# Mutating a minibinder against the immunity factor for TNT

The starting design was a helical minibinder of 65 residues, set against the immunity factor for TNT from Mycolicibacterium.

Target: MNPLSPYRELMSWANRAGYSVTPTDQTNATVFWSDPGGEIRYYCRNEYGQRVSLTRVTREGPEELVLIAATNEVLQRYLIGRFGNVIRDELGLDVLRAPWTVDQVAEGYAVTDMGDDGCRALLRDGSVVAKAPEATLSLLTLVPLSHYMRLSIADLMDSFLDPHGAPLLENGHYA

Starting binder: RLMQLQDQLLSAKNSEEAESLANQIADFLIDNGALEDDRVRVQIVFYAAEELFPFVDFDRIHRRI

Modelled complex:
Amino acid sequence: MNPLSPYRELMSWANRAGYSVTPTDQTNATVFWSDPGGEIRYYCRNEYGQRVSLTRVTREGPEELVLIAATNEVLQRYLIGRFGNVIRDELGLDVLRAPWTVDQVAEGYAVTDMGDDGCRALLRDGSVVAKAPEATLSLLTLVPLSHYMRLSIADLMDSFLDPHGAPLLENGHYA
Amino acid sequence: RLMQLQDQLLSAKNSEEAESLANQIADFLIDNGALEDDRVRVQIVFYAAEELFPFVDFDRIHRRI
Repeated sequence: MNPLSPYRELMSWANRAGYSVTPTDQTNATVFWSDPGGEIRYYCRNEYGQRVSLTRVTREGPEELVLIAATNEVLQRYLIGRFGNVIRDELGLDVLRAPWTVDQVAEGYAVTDMGDDGCRALLRDGSVVAKAPEATLSLLTLVPLSHYMRLSIADLMDSFLDPHGAPLLENGHYA
Repeated sequence: RLMQLQDQLLSAKNSEEAESLANQIADFLIDNGALEDDRVRVQIVFYAAEELFPFVDFDRIHRRI
């Protein structure tokens, strides 16, 4: 089964960002690939249980892990944010500033130190919501994701279309 | 100076600003003699910025260093 097939709003969102979607490729992945010619490609794959992984290839670079999400709903919120800022740039709006320090993590969430697997984890009430690799990039991935998790899909999409980023941002700041 | 420029790039508002800041980072490292650790950190920051601004060729800018 395509891990993202229940969320048709995400596919339309990706199309607005200039990404085409292949629901299932030869590796059983859902692929989001940028126009023109797939310079940026994201591969979403089902893992054991309900977990889903996201990898990225840029141009002629290697496939690299971006995120392991506990559920497809977590992954979809991450992708809404990534595509959302591309949409904003195309509309002539400023991208929404990414919070990236541990003290900026959303209330109710925590980010761990680097583990032996080379990842930090985003926790909600002690349970792993997502993991991301690399000491610096993981913060840039997980801290914004913690804020996305607090909104409905619709409110999150609306935030990226609002000139001031509301409701994700309040008076120019994350909650 | 280098950390400030990197923070500004990660907070860039659009592709024109991001490209300008990436070139300022490269200029700084060329002028001051980049250490290996600095090159690695800049590569990571450029990688993060490329996700937001895919039509800026950060790899070409990094190769200037």

The binder sat mainly on its third helix and the following loop. Its I44 and Y47 lay against target L137, E50 and E51 paired with target arginines, and F53 and P54 rested on target V95 and I40. Nearer its N terminus, L10 met target W100, and K13 made a backbone hydrogen bond with target V95.

All structures and effects here were computed, not measured, with each outcome resting on how a predicted interface scored. Mutated positions always belong to the binder. Each mutant was built from and compared with the running best, initially the starting design.

## F to D at position 55

Loop residue F55 only grazed target D35 and R59. Aspartate was predicted to impair binding greatly and was dropped. No reliable pose emerged, a cost that those faint contacts did not explain.

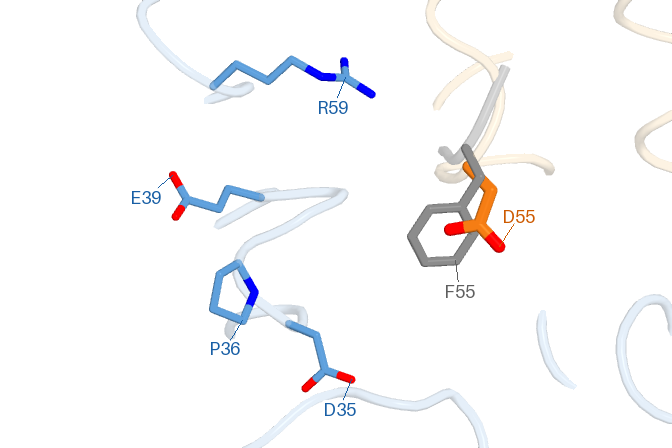
F to D at position 55 near target D35, P36, E39 and R59, with the old side chain gray, the new one orange and target residues blue. In every panel, a dashed line is a polar contact in that particular model; some don't hold up in repeat predictions, and the text doesn't count them.

## E to V at position 50, E to A at 51, L to H at 52

In helix 3, E50 formed a salt bridge with target R59, E51 bridged to target R56 and R82, and L52 brushed target R82 and N85. The mutant was inferior by the score and was discarded. Its placement was uncertain. Lost charge pairing may have contributed, though the mutations were not separated.

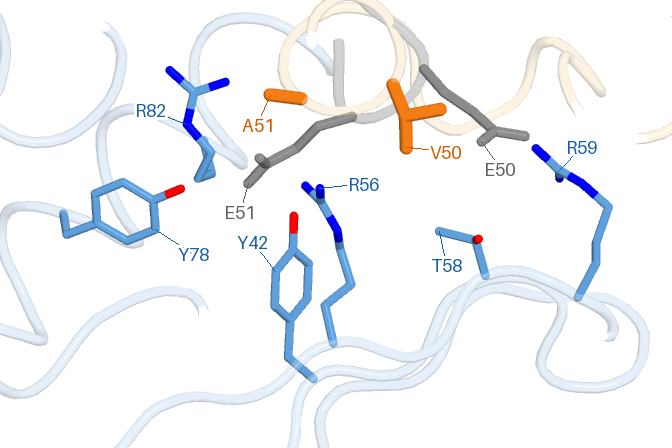
E to V at position 50 and E to A at 51, with target R56, R59, Y78 and R82.

## D to N at position 7, A to N at 12, F to Q at 53

D7 in helix 1 had no lasting target contact, while loop residues A12 and F53 respectively skimmed and pressed against target V95. The calculation strongly disfavored this combination, which was not kept. It gave no dependable pose, possibly because glutamine removed a hydrophobic contact.

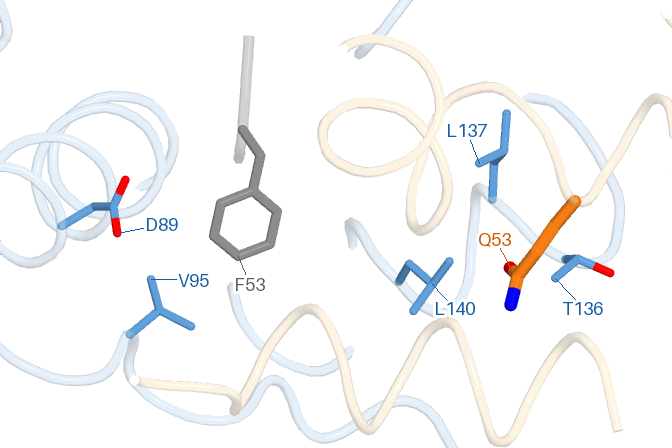
F to Q at position 53, overlaid on the earlier pose, with target V95, L137 and L140.

## E to S at position 51

Besides its salt bridges, E51 lay along target R82 and hydrogen-bonded to target Y78. The serine mutant was predicted to bind worse, leaving the running best unchanged. It could not be placed reliably; serine was probably too short to reach across this site.

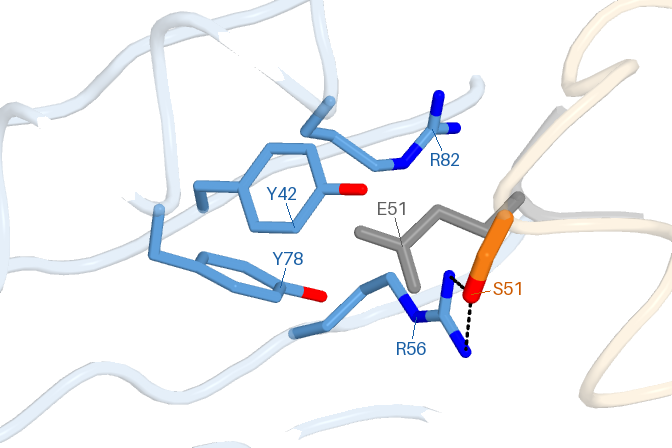
E to S at position 51, with target Y42, R56, Y78 and R82.

## Y to R at position 47

Y47 in helix 3 hydrogen-bonded to target R56 and E64 and leaned on target L137. Arginine was predicted to improve binding and entered the running best. It kept the L137 contact and formed a salt bridge with E64, which apparently outweighed the nearby positive charge of R56. Binder I44 also gained contact with target T136.

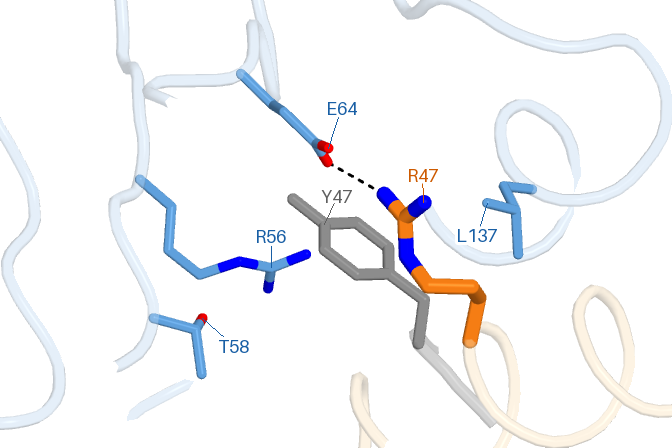
Y to R at position 47, with target R56, T58, E64 and L137.

## E to T at position 50

E50 now only brushed target R56, T58, R59 and R82. Threonine left the score essentially unchanged and was not adopted. It held no steady contact, although binder V56 gained a backbone hydrogen bond to target R59. Glutamate seemed to contribute little in this setting.

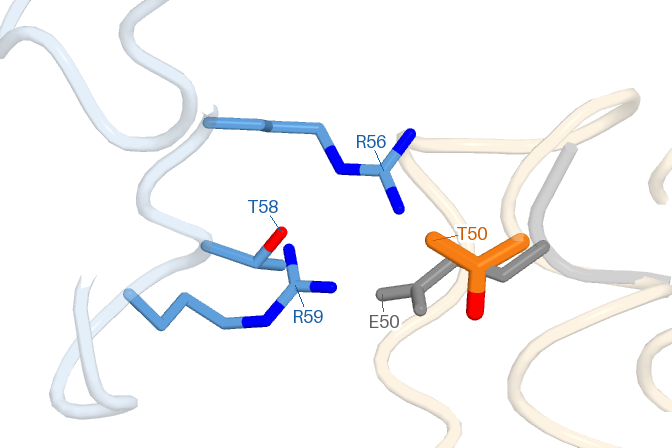
E to T at position 50, with target R56, T58 and R59.

## S to N at position 11, N to R at 14, P to E at 54

S11 in helix 1 grazed target R97, and loop residue N14 grazed target D89. P54 rested on target I40 and V86, with a backbone hydrogen bond to target R59. This mutant was superior by the score and became the running best.

N11 lay against target R97 and made a backbone hydrogen bond to it. R14 paired with target D89 and bonded to the backbones of D89 and G92. E54 preserved proline's contacts while adding hydrogen bonds to target Y19 and Y42 and a salt bridge to target R82. Complementary charges plausibly helped, but no single mutation could be credited.

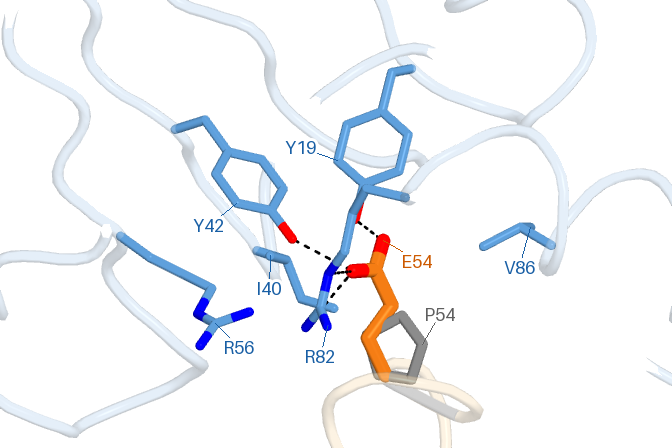
P to E at position 54, with target Y19, I40, Y42, R82 and V86.

## L to F at position 10, E to M at 51, R to E at 60

L10 made a backbone hydrogen bond to target R97, E51 engaged target Y78 and R82, and R60 in helix 4 had no regular target partner. Predicted binding was far worse, and the set was rejected. With no trustworthy pose, the responsible mutation remained unclear.

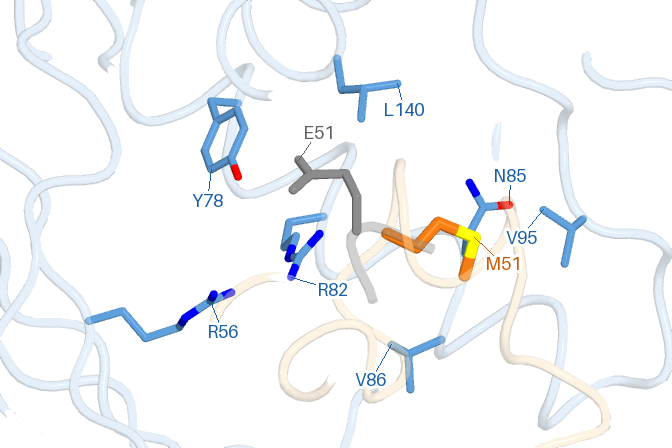
E to M at position 51, with target R56, Y78, R82 and L140.

## N to Y at position 11, E to Y at 51, V to Y at 56

N11 contacted target R97, E51 held target Y78 and R82, and loop residue V56 made a backbone bond to target R59. The tyrosines were heavily disfavored by the calculation and were dropped. No convincing complex formed, perhaps because bulky rings crowded the interface.

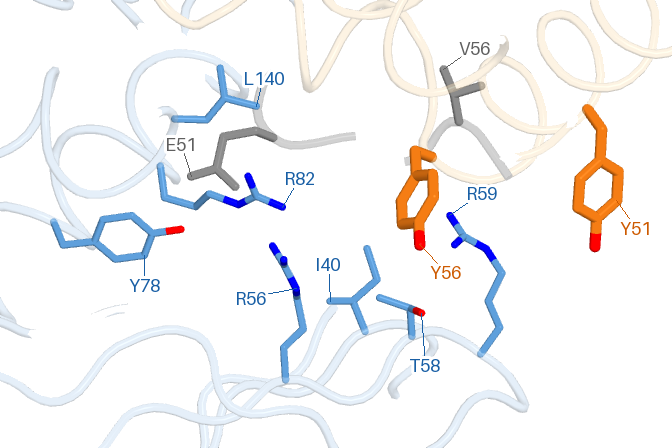
E to Y at position 51 and V to Y at 56, overlaid on the earlier pose, with target R59, Y78 and R82.

## N to D at position 11

N11 lay against target R97 and shared a backbone hydrogen bond with it. Aspartate was predicted to impair binding severely, so asparagine stayed. The pose became uncertain. An acid beside arginine might have looked attractive, and the contacts did not explain the loss.

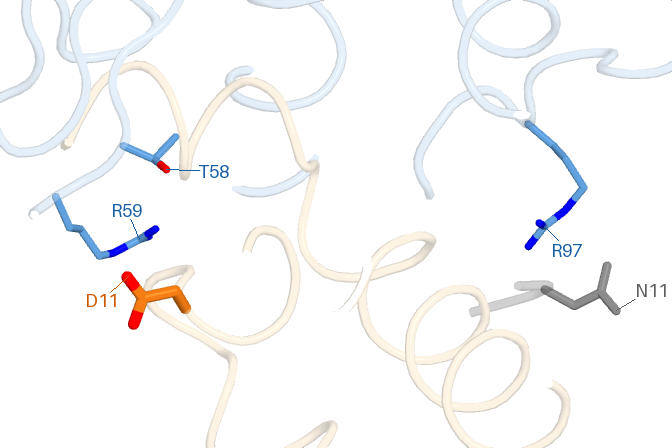
N to D at position 11, overlaid on the earlier pose, with target T58, R59 and R97.

## R to S at position 14, E to P at 54, F to D at 55

R14 gripped target D89 and G92, E54 bonded to target Y19, Y42 and R82, and F55 now nestled against target Y19, S34, I40 and V86. The mutant was far inferior by the score and was abandoned. It lacked a reliable pose, plausibly from losing polar bonds while placing a charge on a largely hydrophobic patch.

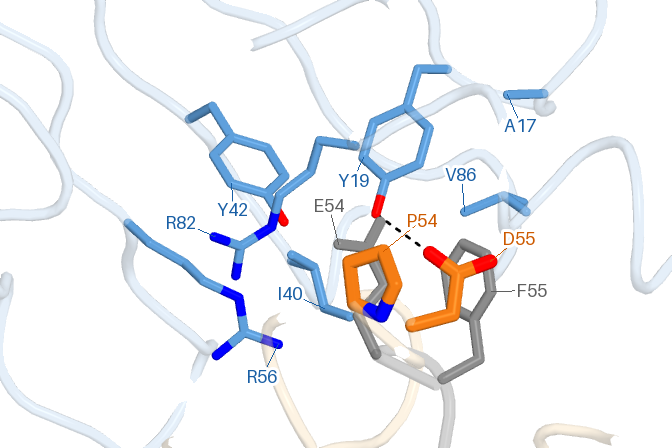
E to P at position 54 and F to D at 55, with target Y19, I40, Y42, R82 and V86.

## R to K at position 14, L to Q at 52, D to H at 57

R14 held target D89 and G92, L52 lightly touched target R82, N85, V95 and L96, and loop residue D57 paired with target R59. The calculation strongly disfavored the mutant, and the running best stood.

K14 paired with target D94 instead, Q52 met target V95, and H57 lost its hold on the target. Binder E50 also lost its bridge to target R59, while E51 and E54 lost some packing. Losing both bridges to R59 may have mattered.

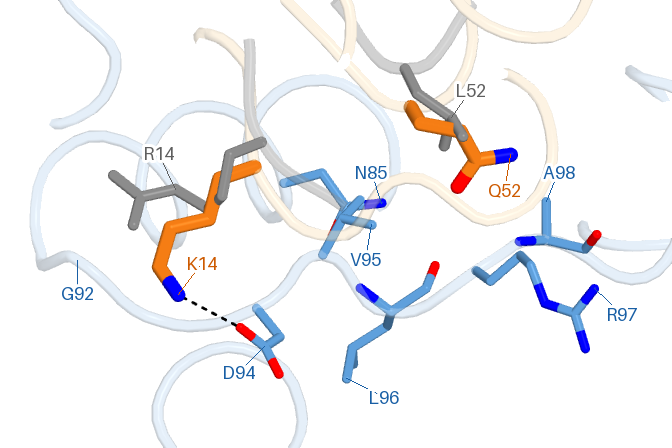
R to K at position 14 and L to Q at 52, with target N85, G92, D94 and V95.

## F to R at position 55

F55 covered target Y19, S34, I40 and V86. With arginine there, the design was predicted to bind much worse and was set aside. No dependable placement was found. Since both charges had now fared badly here, the position probably needed a hydrophobic side chain.

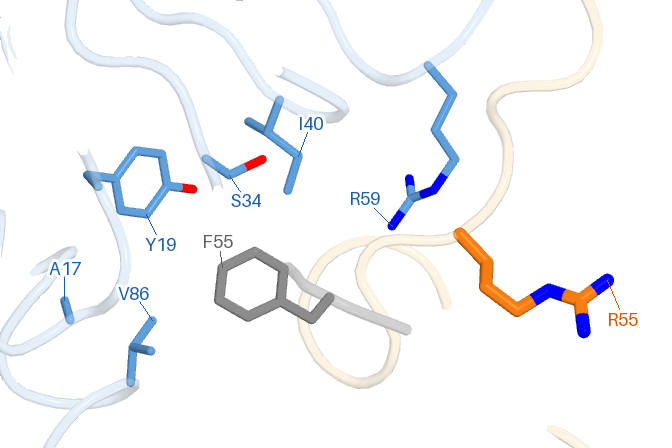
F to R at position 55, overlaid on the earlier pose, with target Y19, S34, I40 and V86.

## E to K at position 16, R to K at 39, E to G at 50

E16 in helix 2 and R39 in helix 3 had no persistent target contacts; E50 bridged to target R59 and made a backbone bond to target R82. These mutations were predicted to impair binding greatly and were not retained. The pose was unresolved. Glycine may have loosened helix 3, although its effect was not isolated.

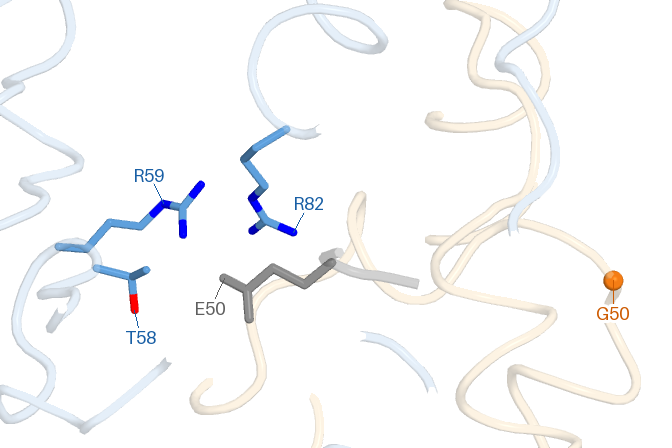
E to G at position 50, overlaid on the earlier pose, with target T58, R59 and R82.

## R to K at position 14, I to S at 44, R to K at 47

R14 engaged target D89 and G92, I44 skimmed target L137, and R47 contacted target E64 and L137. The mutant was about level by the score and was not carried forward.

K14 again paired with target D94, S44 made no steady contact, and K47 only brushed its partners. Binder L52 gained packing on target R97, while N11, E50 and E51 each lost a polar bond. The new contacts may have offset the losses.

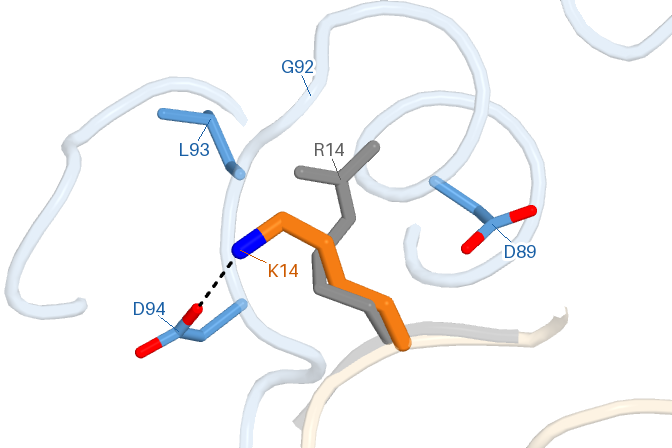
R to K at position 14, with target D89, G92, L93 and D94.

## E to Q at position 50, E to M at 51, H to F at 62

E50 paired with target R59, E51 bonded to target Y78 and R82, and H62 in helix 4 had no stable target contact. The calculation favored this mutant, making it the running best.

Q50 merely grazed target R56 and R82, and F62 found no partner. M51 kept the packing and backbone bond with target R82 and reached target L140. Binder E54 gained a salt bridge to target R56, although its loop lost several contacts with target R59. Methionine's long, flexible chain may have replaced charge pairing with hydrophobic packing. It had also appeared in a strongly disfavored mutant, so the accompanying mutations evidently mattered.

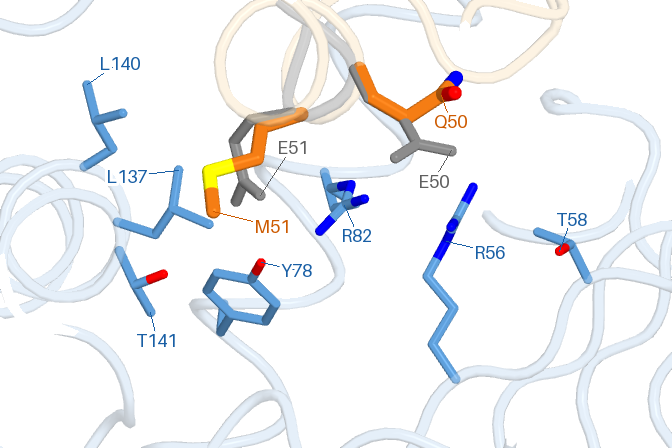
E to Q at position 50 and E to M at 51, with target R56, Y78, R82 and L140.

## M to R at position 3, L to M at 29, L to K at 35

M3 in helix 1, L29 in helix 2 and loop residue L35 all lacked sustained target contacts. Predicted binding hardly moved, and the mutations were not kept. The replacements likewise stayed out of the interface, which probably explained the tie.

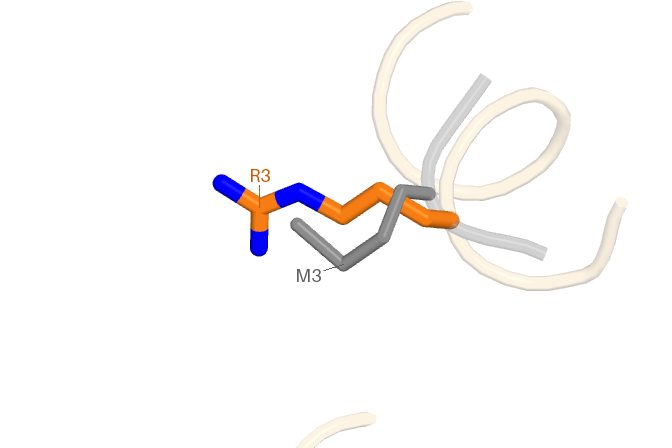
M to R at position 3, with no target residue near enough to draw.

## R to S at position 14, S to E at 15, F to D at 55

R14 and its helix 2 neighbor S15 both bonded to target D89, while F55 covered the patch around target I40. The mutant proved far inferior by the score and was discarded. It had no credible pose. Glutamate could have repelled D89, but aspartate at position 55 had already been costly alone.

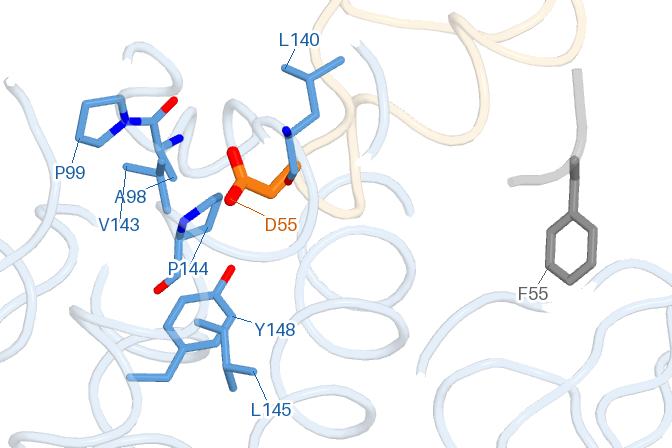
F to D at position 55, overlaid on the earlier pose, with target P99, L140, V143 and Y148.

## The overall best and what this target wanted

Final binder: RLMQLQDQLLNAKRSEEAESLANQIADFLIDNGALEDDRVRVQIVFRAAQMLFEFVDFDRIFRRI

This design was predicted to bind far better than the start, with a confidently modelled interface. Its new residues were N11, R14, R47, Q50, M51, E54 and F62.

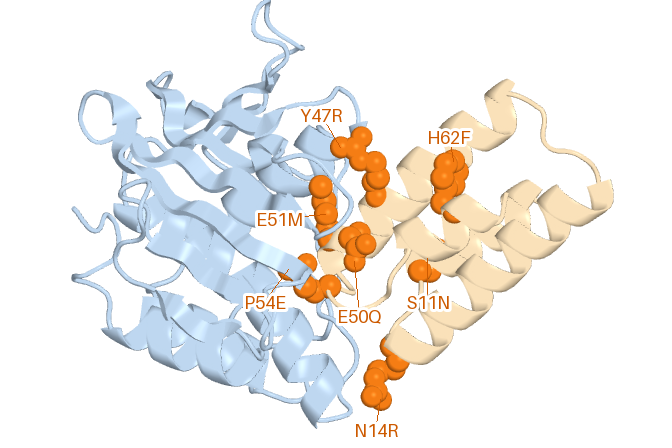
The final complex, with the target pale blue, the binder pale orange and side chains that differ from the start as orange spheres.

The predictions favored a binder loop with hydrophobic F55 on target Y19, I40 and V86, flanked by acids: E54 toward target R56 and R82, and D57 toward target R59. In helix 3, they favored a positive residue at position 47 near target E64 and a long, unbranched one at 51 along target R82. Positions 10 to 15 supplied another anchor, with backbone bonds to target V95 and R97, a basic residue at 14 near target D89 or D94, and S15 bonded to target D89.

The calculations argued against either charge at position 55, aspartate at 11 and a short side chain at 51. Less certainly, because other mutations came along, they disfavored glycine at 50, several added tyrosines, and replacing binder F53 or D57.